How does a protein grip a surface with few large side chains to hold? This site, on a helix-turn-helix domain-containing protein from Xanthomonas, mixes alanines and a glycine with larger hydrophobic residues along its helices, beside some acidic groups and a partly polar loop. A binder has to reckon with both the shape and the mixed chemistry.

The target sequence: MTTIETTMYTLGQIARAVYPQGDIPNAILDTLLTRPAAGLGMLADAAPAHAMRRTPDKHGDYDKLVGSLPADLTNGPIPVTNQGPFWTGWYHYMTALDRSKKWGPEQLARAGTLLFGDRWQSDLARALGVDDRRVRQWLSGDRKPPAGVWADIAGLLRQRQQEGLALLREMDAAD

The starting binder, a nanobody: DVQLQASGGGSVQAGGSLRLSCVASQNIEIFSKLGWYRQVPGSQRERVALIKGDSTEYAGSVEGRFTISRDNAKNSIYLQMNNLKPEDSAVYYCRAEGFSDYWGQGTQVTVSS

Numbering is sequential along each chain and follows no antibody scheme. Every structure and binding effect here comes from computation, with nothing measured.

Binder Ile30, in CDR1, rests against target Ala37 and Leu40. What does Ile30Pro do?

The mutant is a far poorer predicted binder, with no reliable placement on the target. Proline shortens the side chain's reach and restricts the backbone, and either could spoil the fit.

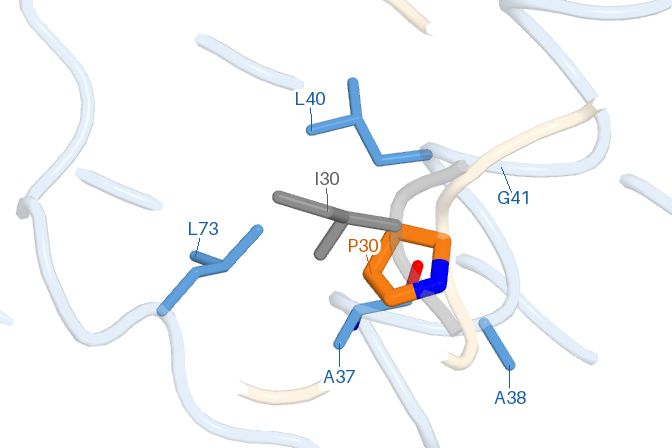
Ile30Pro overlaid on the parent pose, with the old side chain gray, the new one orange and target residues, including Ala37 and Leu40, blue. Only one of the repeated predictions is pictured each time, with dashes for its possible hydrogen bonds; a bond that most other predictions lack is treated as absent in the text.

In CDR3, binder Phe99 sits among target Ile14, Val18, Leu40, Leu43, Ala44, Ala47, Tyr62 and Val66. How does Phe99Gly fare?

It gives a much poorer predicted binder whose position is uncertain. Removing the ring presumably leaves a hydrophobic pocket empty.

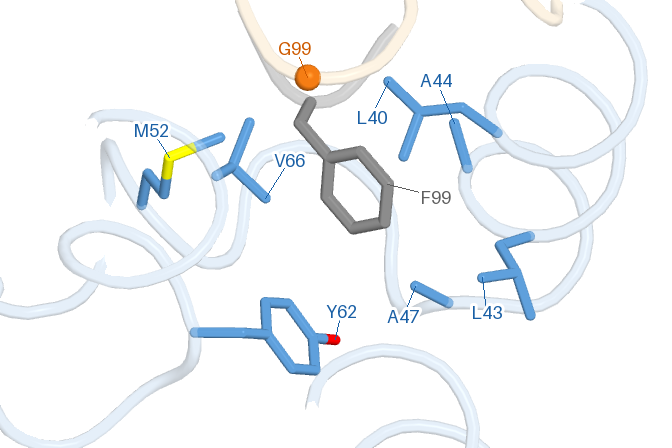
Phe99Gly overlaid on the parent pose, near target Leu40, Leu43, Tyr62 and Val66.

Binder Ser32, in CDR1, lies against target Ala44 and Asp45. What follows from Ser32Asn?

This too is a far poorer predicted binder, and no convincing complex emerges. The larger, polar amide may be hard to accommodate so close to the helix.

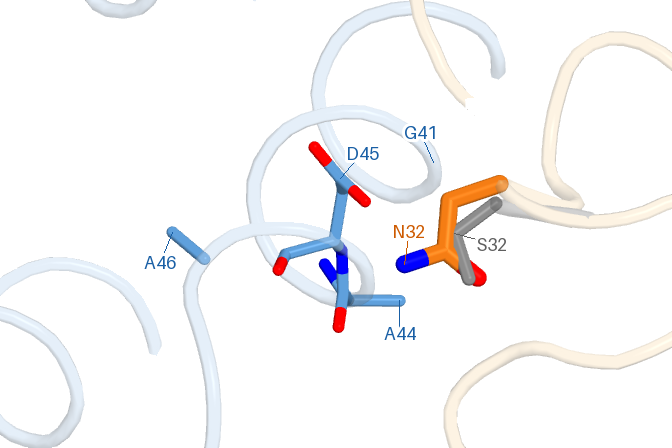
Ser32Asn overlaid on the parent pose, near target Gly41, Ala44 and Asp45.

What if Ile30Trp replaces the binder isoleucine touching target Ala37 and Leu40 with an aromatic residue?

The result is a much poorer predicted binder with no dependable pose. Tryptophan is hydrophobic but probably too bulky for this spot.

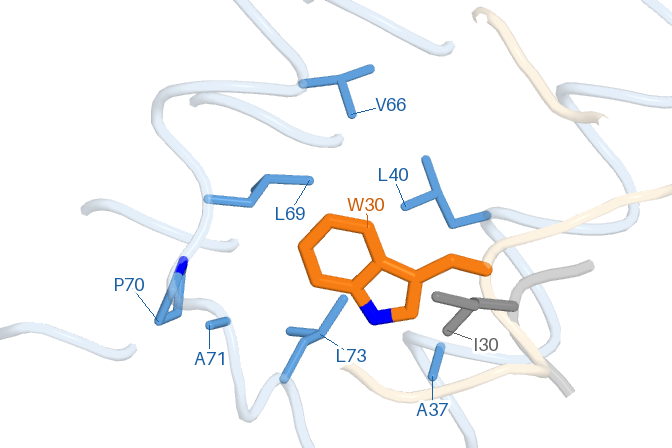
Ile30Trp with target residues including Ala37, Leu40, Val66 and Leu73.

Ile30Leu offers the same target pair, Ala37 and Leu40, an isomer of the original side chain. How does it compare?

Leucine also makes a far poorer predicted binder, again without a trustworthy pose. Taken together, the three substitutions suggest that this position depends on isoleucine's particular shape, branched next to the backbone.

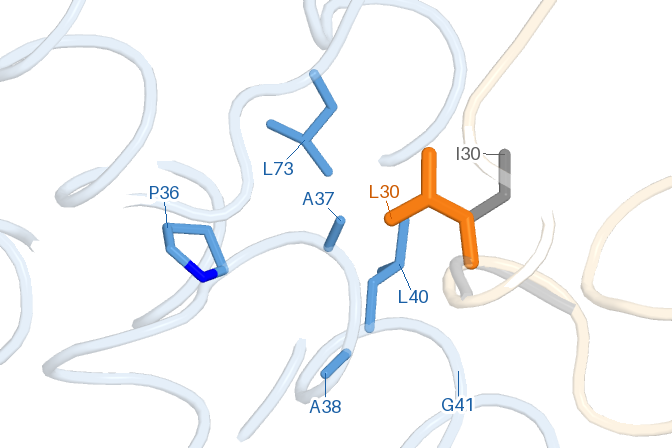
Ile30Leu overlaid on the parent pose, near target Ala37, Leu40 and Gly41.

Binder Lys52, in CDR2, forms a salt bridge with target Asp45. What is the effect of Lys52His?

The mutant is a better predicted binder and becomes the parent sequence. His52 hydrogen-bonds to Asp45 and lies against it, while binder Ser32 loses contact with target Ala44. A compact ring may hold the aspartate at less cost in mobility than a long, flexible lysine.

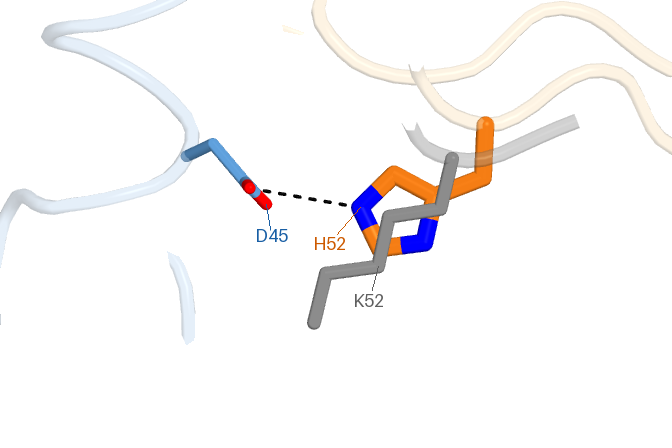
Lys52His beside target Asp45.

In this parent sequence, binder Glu29 in CDR1 touches target Ala37 and Ala38 and hydrogen-bonds to target Asn75. What does Glu29Leu bring?

A better predicted binder results, and the mutation is carried forward. Leu29 gives up the hydrogen bond and settles against Ala37 and Asn75. A nonpolar side chain is probably easier to bury beside alanine than a carboxylate, which must shed water.

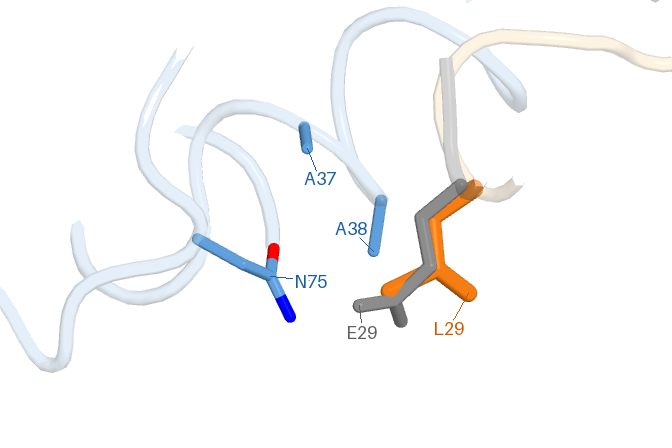
Glu29Leu with target Ala37, Ala38 and Asn75.

Binder Phe31, in CDR1, only grazes target Gly41. What happens with Phe31Ser?

It is a far poorer predicted binder that cannot be placed with confidence. So slight a contact does not explain the loss; perhaps the ring supports the binder's own loop.

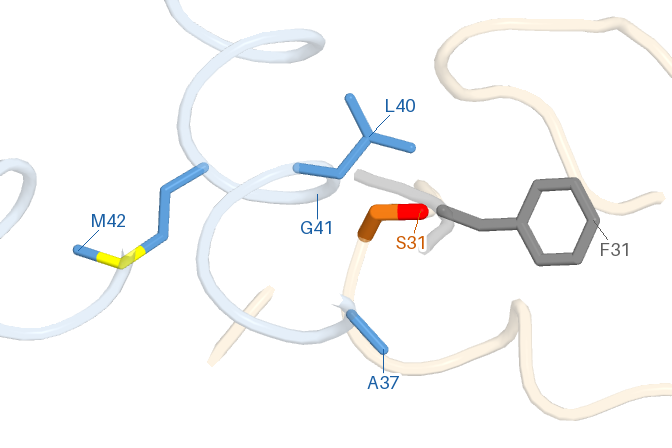
Phe31Ser overlaid on the parent pose, near target Leu40, Gly41 and Met42.

Binder Asn27, also in CDR1, leans on target Ala37. How does Asn27Trp turn out?

The mutation yields a much poorer predicted binder, with no settled arrangement on the target. The large indole may not fit between Ala37 and the neighboring target loop.

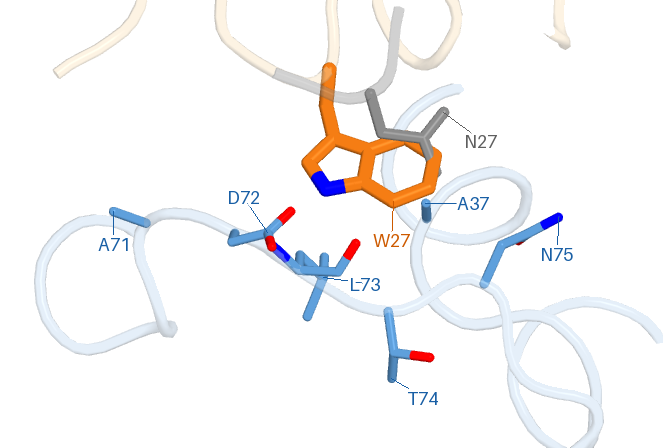
Asn27Trp overlaid on the parent pose, near target Ala37 and Ala71 through Asn75.

Phe31Tyr adds a hydroxyl to the binder ring that brushes target Gly41. What is the result?

This mutant is a poorer predicted binder, though the drop is smaller than with serine. Tyr31 still only skims Gly41. Elsewhere, binder Asn27 gains a backbone-to-backbone hydrogen bond with target Ala71, binder Ser100 gains a hydrogen bond to target Asp63, and binder Gln26 loses its bond to the Ala71 backbone. These shifts give no clear explanation, but both substitutions fit a preference for a plain hydrophobic ring.

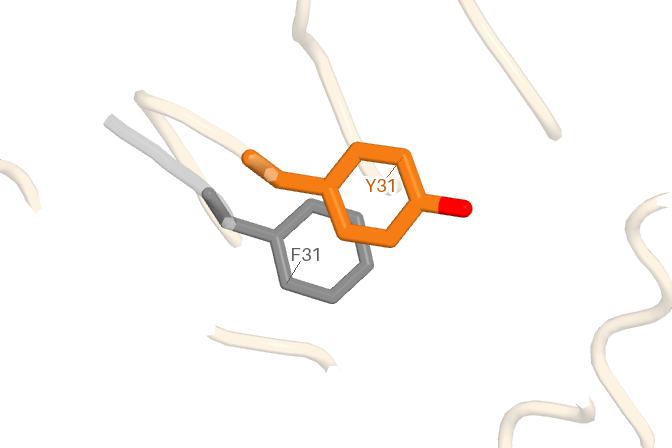
Phe31Tyr, with no target residue close enough to be drawn.

Binder Ser32 now touches only target Asp45. What does Ser32Pro change?

Proline makes a better predicted binder and joins the parent sequence. Pro32 lies across target Gly41, Ala44 and Asp45. Its compact, nonpolar ring likely suits this helix face where asparagine's amide does not, and it may also steady CDR1.

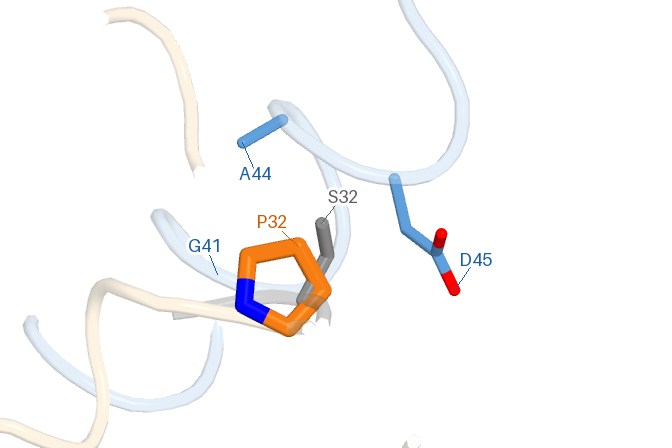
Ser32Pro with target Gly41, Ala44 and Asp45.

Binder Gly98, in CDR3, makes glancing contact with target Ala44. How does the design respond to Gly98Asp?

It becomes a far poorer predicted binder, lacking any well-defined pose. A charged side chain may crowd the helix, or the loop may need glycine's flexibility to position binder Phe99.

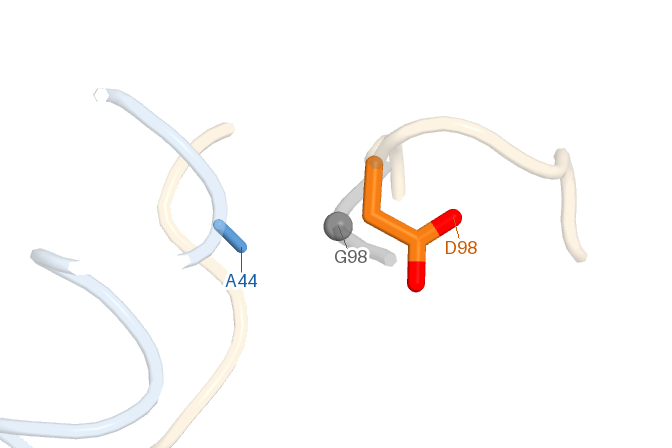
Gly98Asp overlaid on the parent pose, beside target Ala44.

Binder Leu29 contacts target Ala37 and Asn75. What comes of moving its branch point with Leu29Ile?

The isomer is a much poorer predicted binder. Ile29 touches target Ala37 and Ala38 but no longer Asn75, suggesting that leucine's more distant branch is what spans helix and loop.

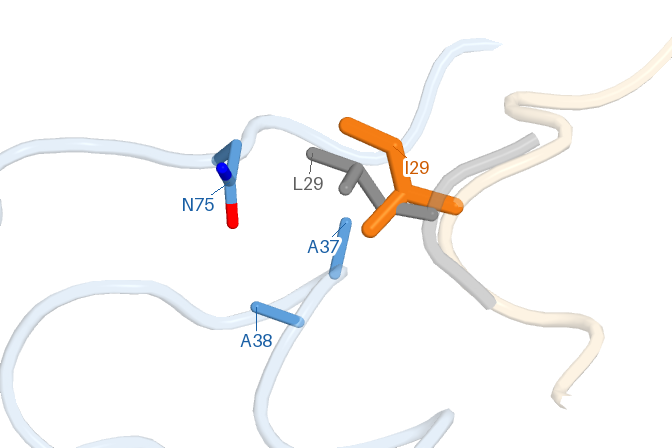
Leu29Ile with target Ala37, Ala38 and Asn75.

And Leu29Val, which shortens the binder side chain lying against target Ala37 and Asn75?

Valine gives a poorer predicted binder. Like isoleucine, it branches early and trades Asn75 for target Ala38, which supports the same reading. The contacts do not explain why valine costs less.

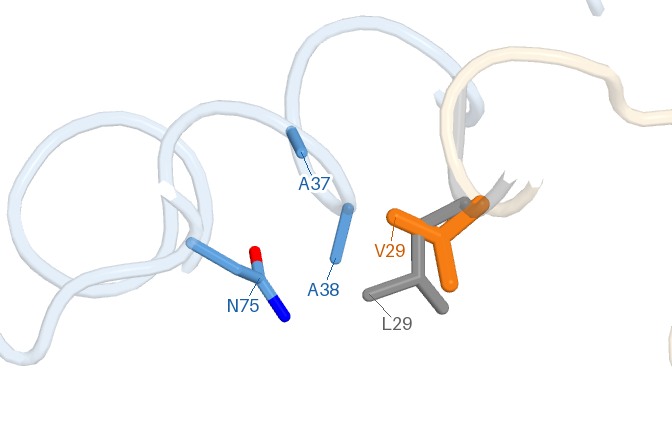
Leu29Val with target Ala37, Ala38 and Asn75.

Phe99Pro puts a small aliphatic ring in place of the binder's aromatic one, whose target neighbors include Leu40, Leu43, Tyr62 and Val66. How does it do?

It is a far poorer predicted binder, and its placement is unresolved. Like glycine, proline presumably cannot reach into the pocket.

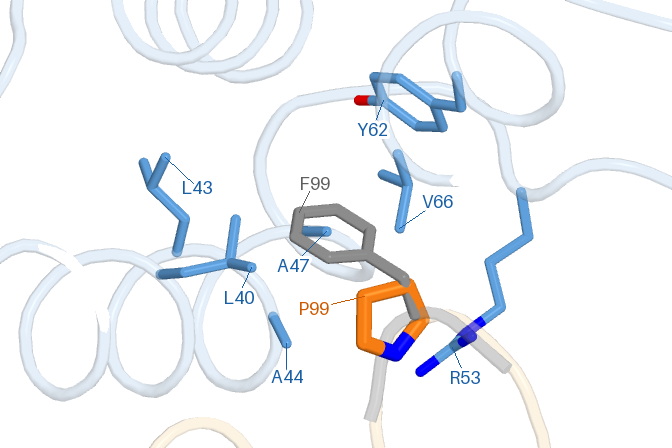
Phe99Pro overlaid on the parent pose, near target Leu40, Leu43, Tyr62 and Val66.

Leu29Glu restores the binder's starting residue where leucine meets target Ala37 and Asn75. What happens now that binder Pro32 is present?

The reversal produces a much poorer predicted binder. Glu29 touches Ala37 and recovers its hydrogen bond to Asn75, which apparently does not repay the loss of leucine's nonpolar packing.

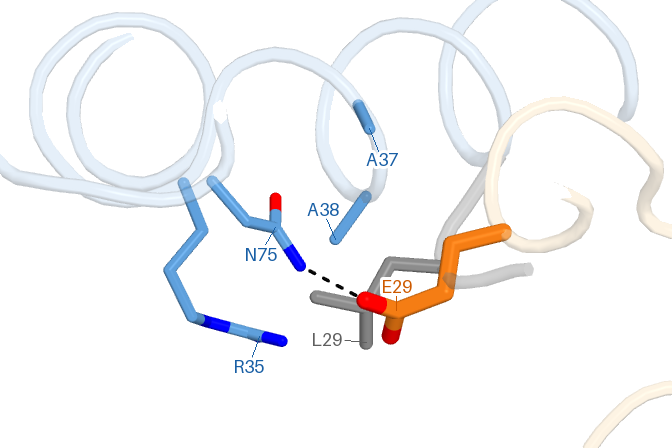
Leu29Glu with target Arg35, Ala37, Ala38 and Asn75.

The best design carries Glu29Leu, Ser32Pro and Lys52His. It is a far better predicted binder than the starting nanobody, and its interface is modelled with confidence.

Its sequence: DVQLQASGGGSVQAGGSLRLSCVASQNILIFPKLGWYRQVPGSQRERVALIHGDSTEYAGSVEGRFTISRDNAKNSIYLQMNNLKPEDSAVYYCRAEGFSDYWGQGTQVTVSS

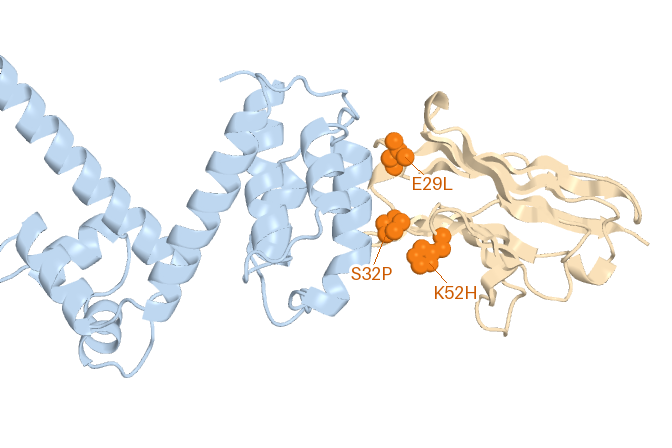
The whole final complex, with the target pale blue, the binder pale orange and the side chains that differ from the start as orange spheres.

For this target, the predictions favor an aromatic anchor in CDR3 and a closely fitted CDR1. Binder Phe99 fills the hydrophobic pocket around target Leu40, Leu43, Tyr62 and Val66. In CDR1, binder position 30 prefers isoleucine against target Ala37 and Leu40, position 29 leucine reaching from target Ala37 to Asn75, and position 32 proline across target Gly41, Ala44 and Asp45.

Polar contacts complete the modelled interface. Histidine is favored over lysine at binder position 52, facing target Asp45. Binder Asn27 hydrogen-bonds to the backbone of target Leu73, and binder Gln26, untested by mutation, to the backbone of target Pro70, Ala71 and Leu73.

Within the binder, the predictions argue against shrinking Phe99, placing tryptophan at 27 or 30, putting an acid at 29 or 98, or using asparagine at 32. They also favor keeping Phe31 and Gly98, however little these touch the target. Even exchanging leucine and isoleucine at 29 or 30 carries a large predicted cost, so hydrophobic side chains here appear to need a matching shape as well.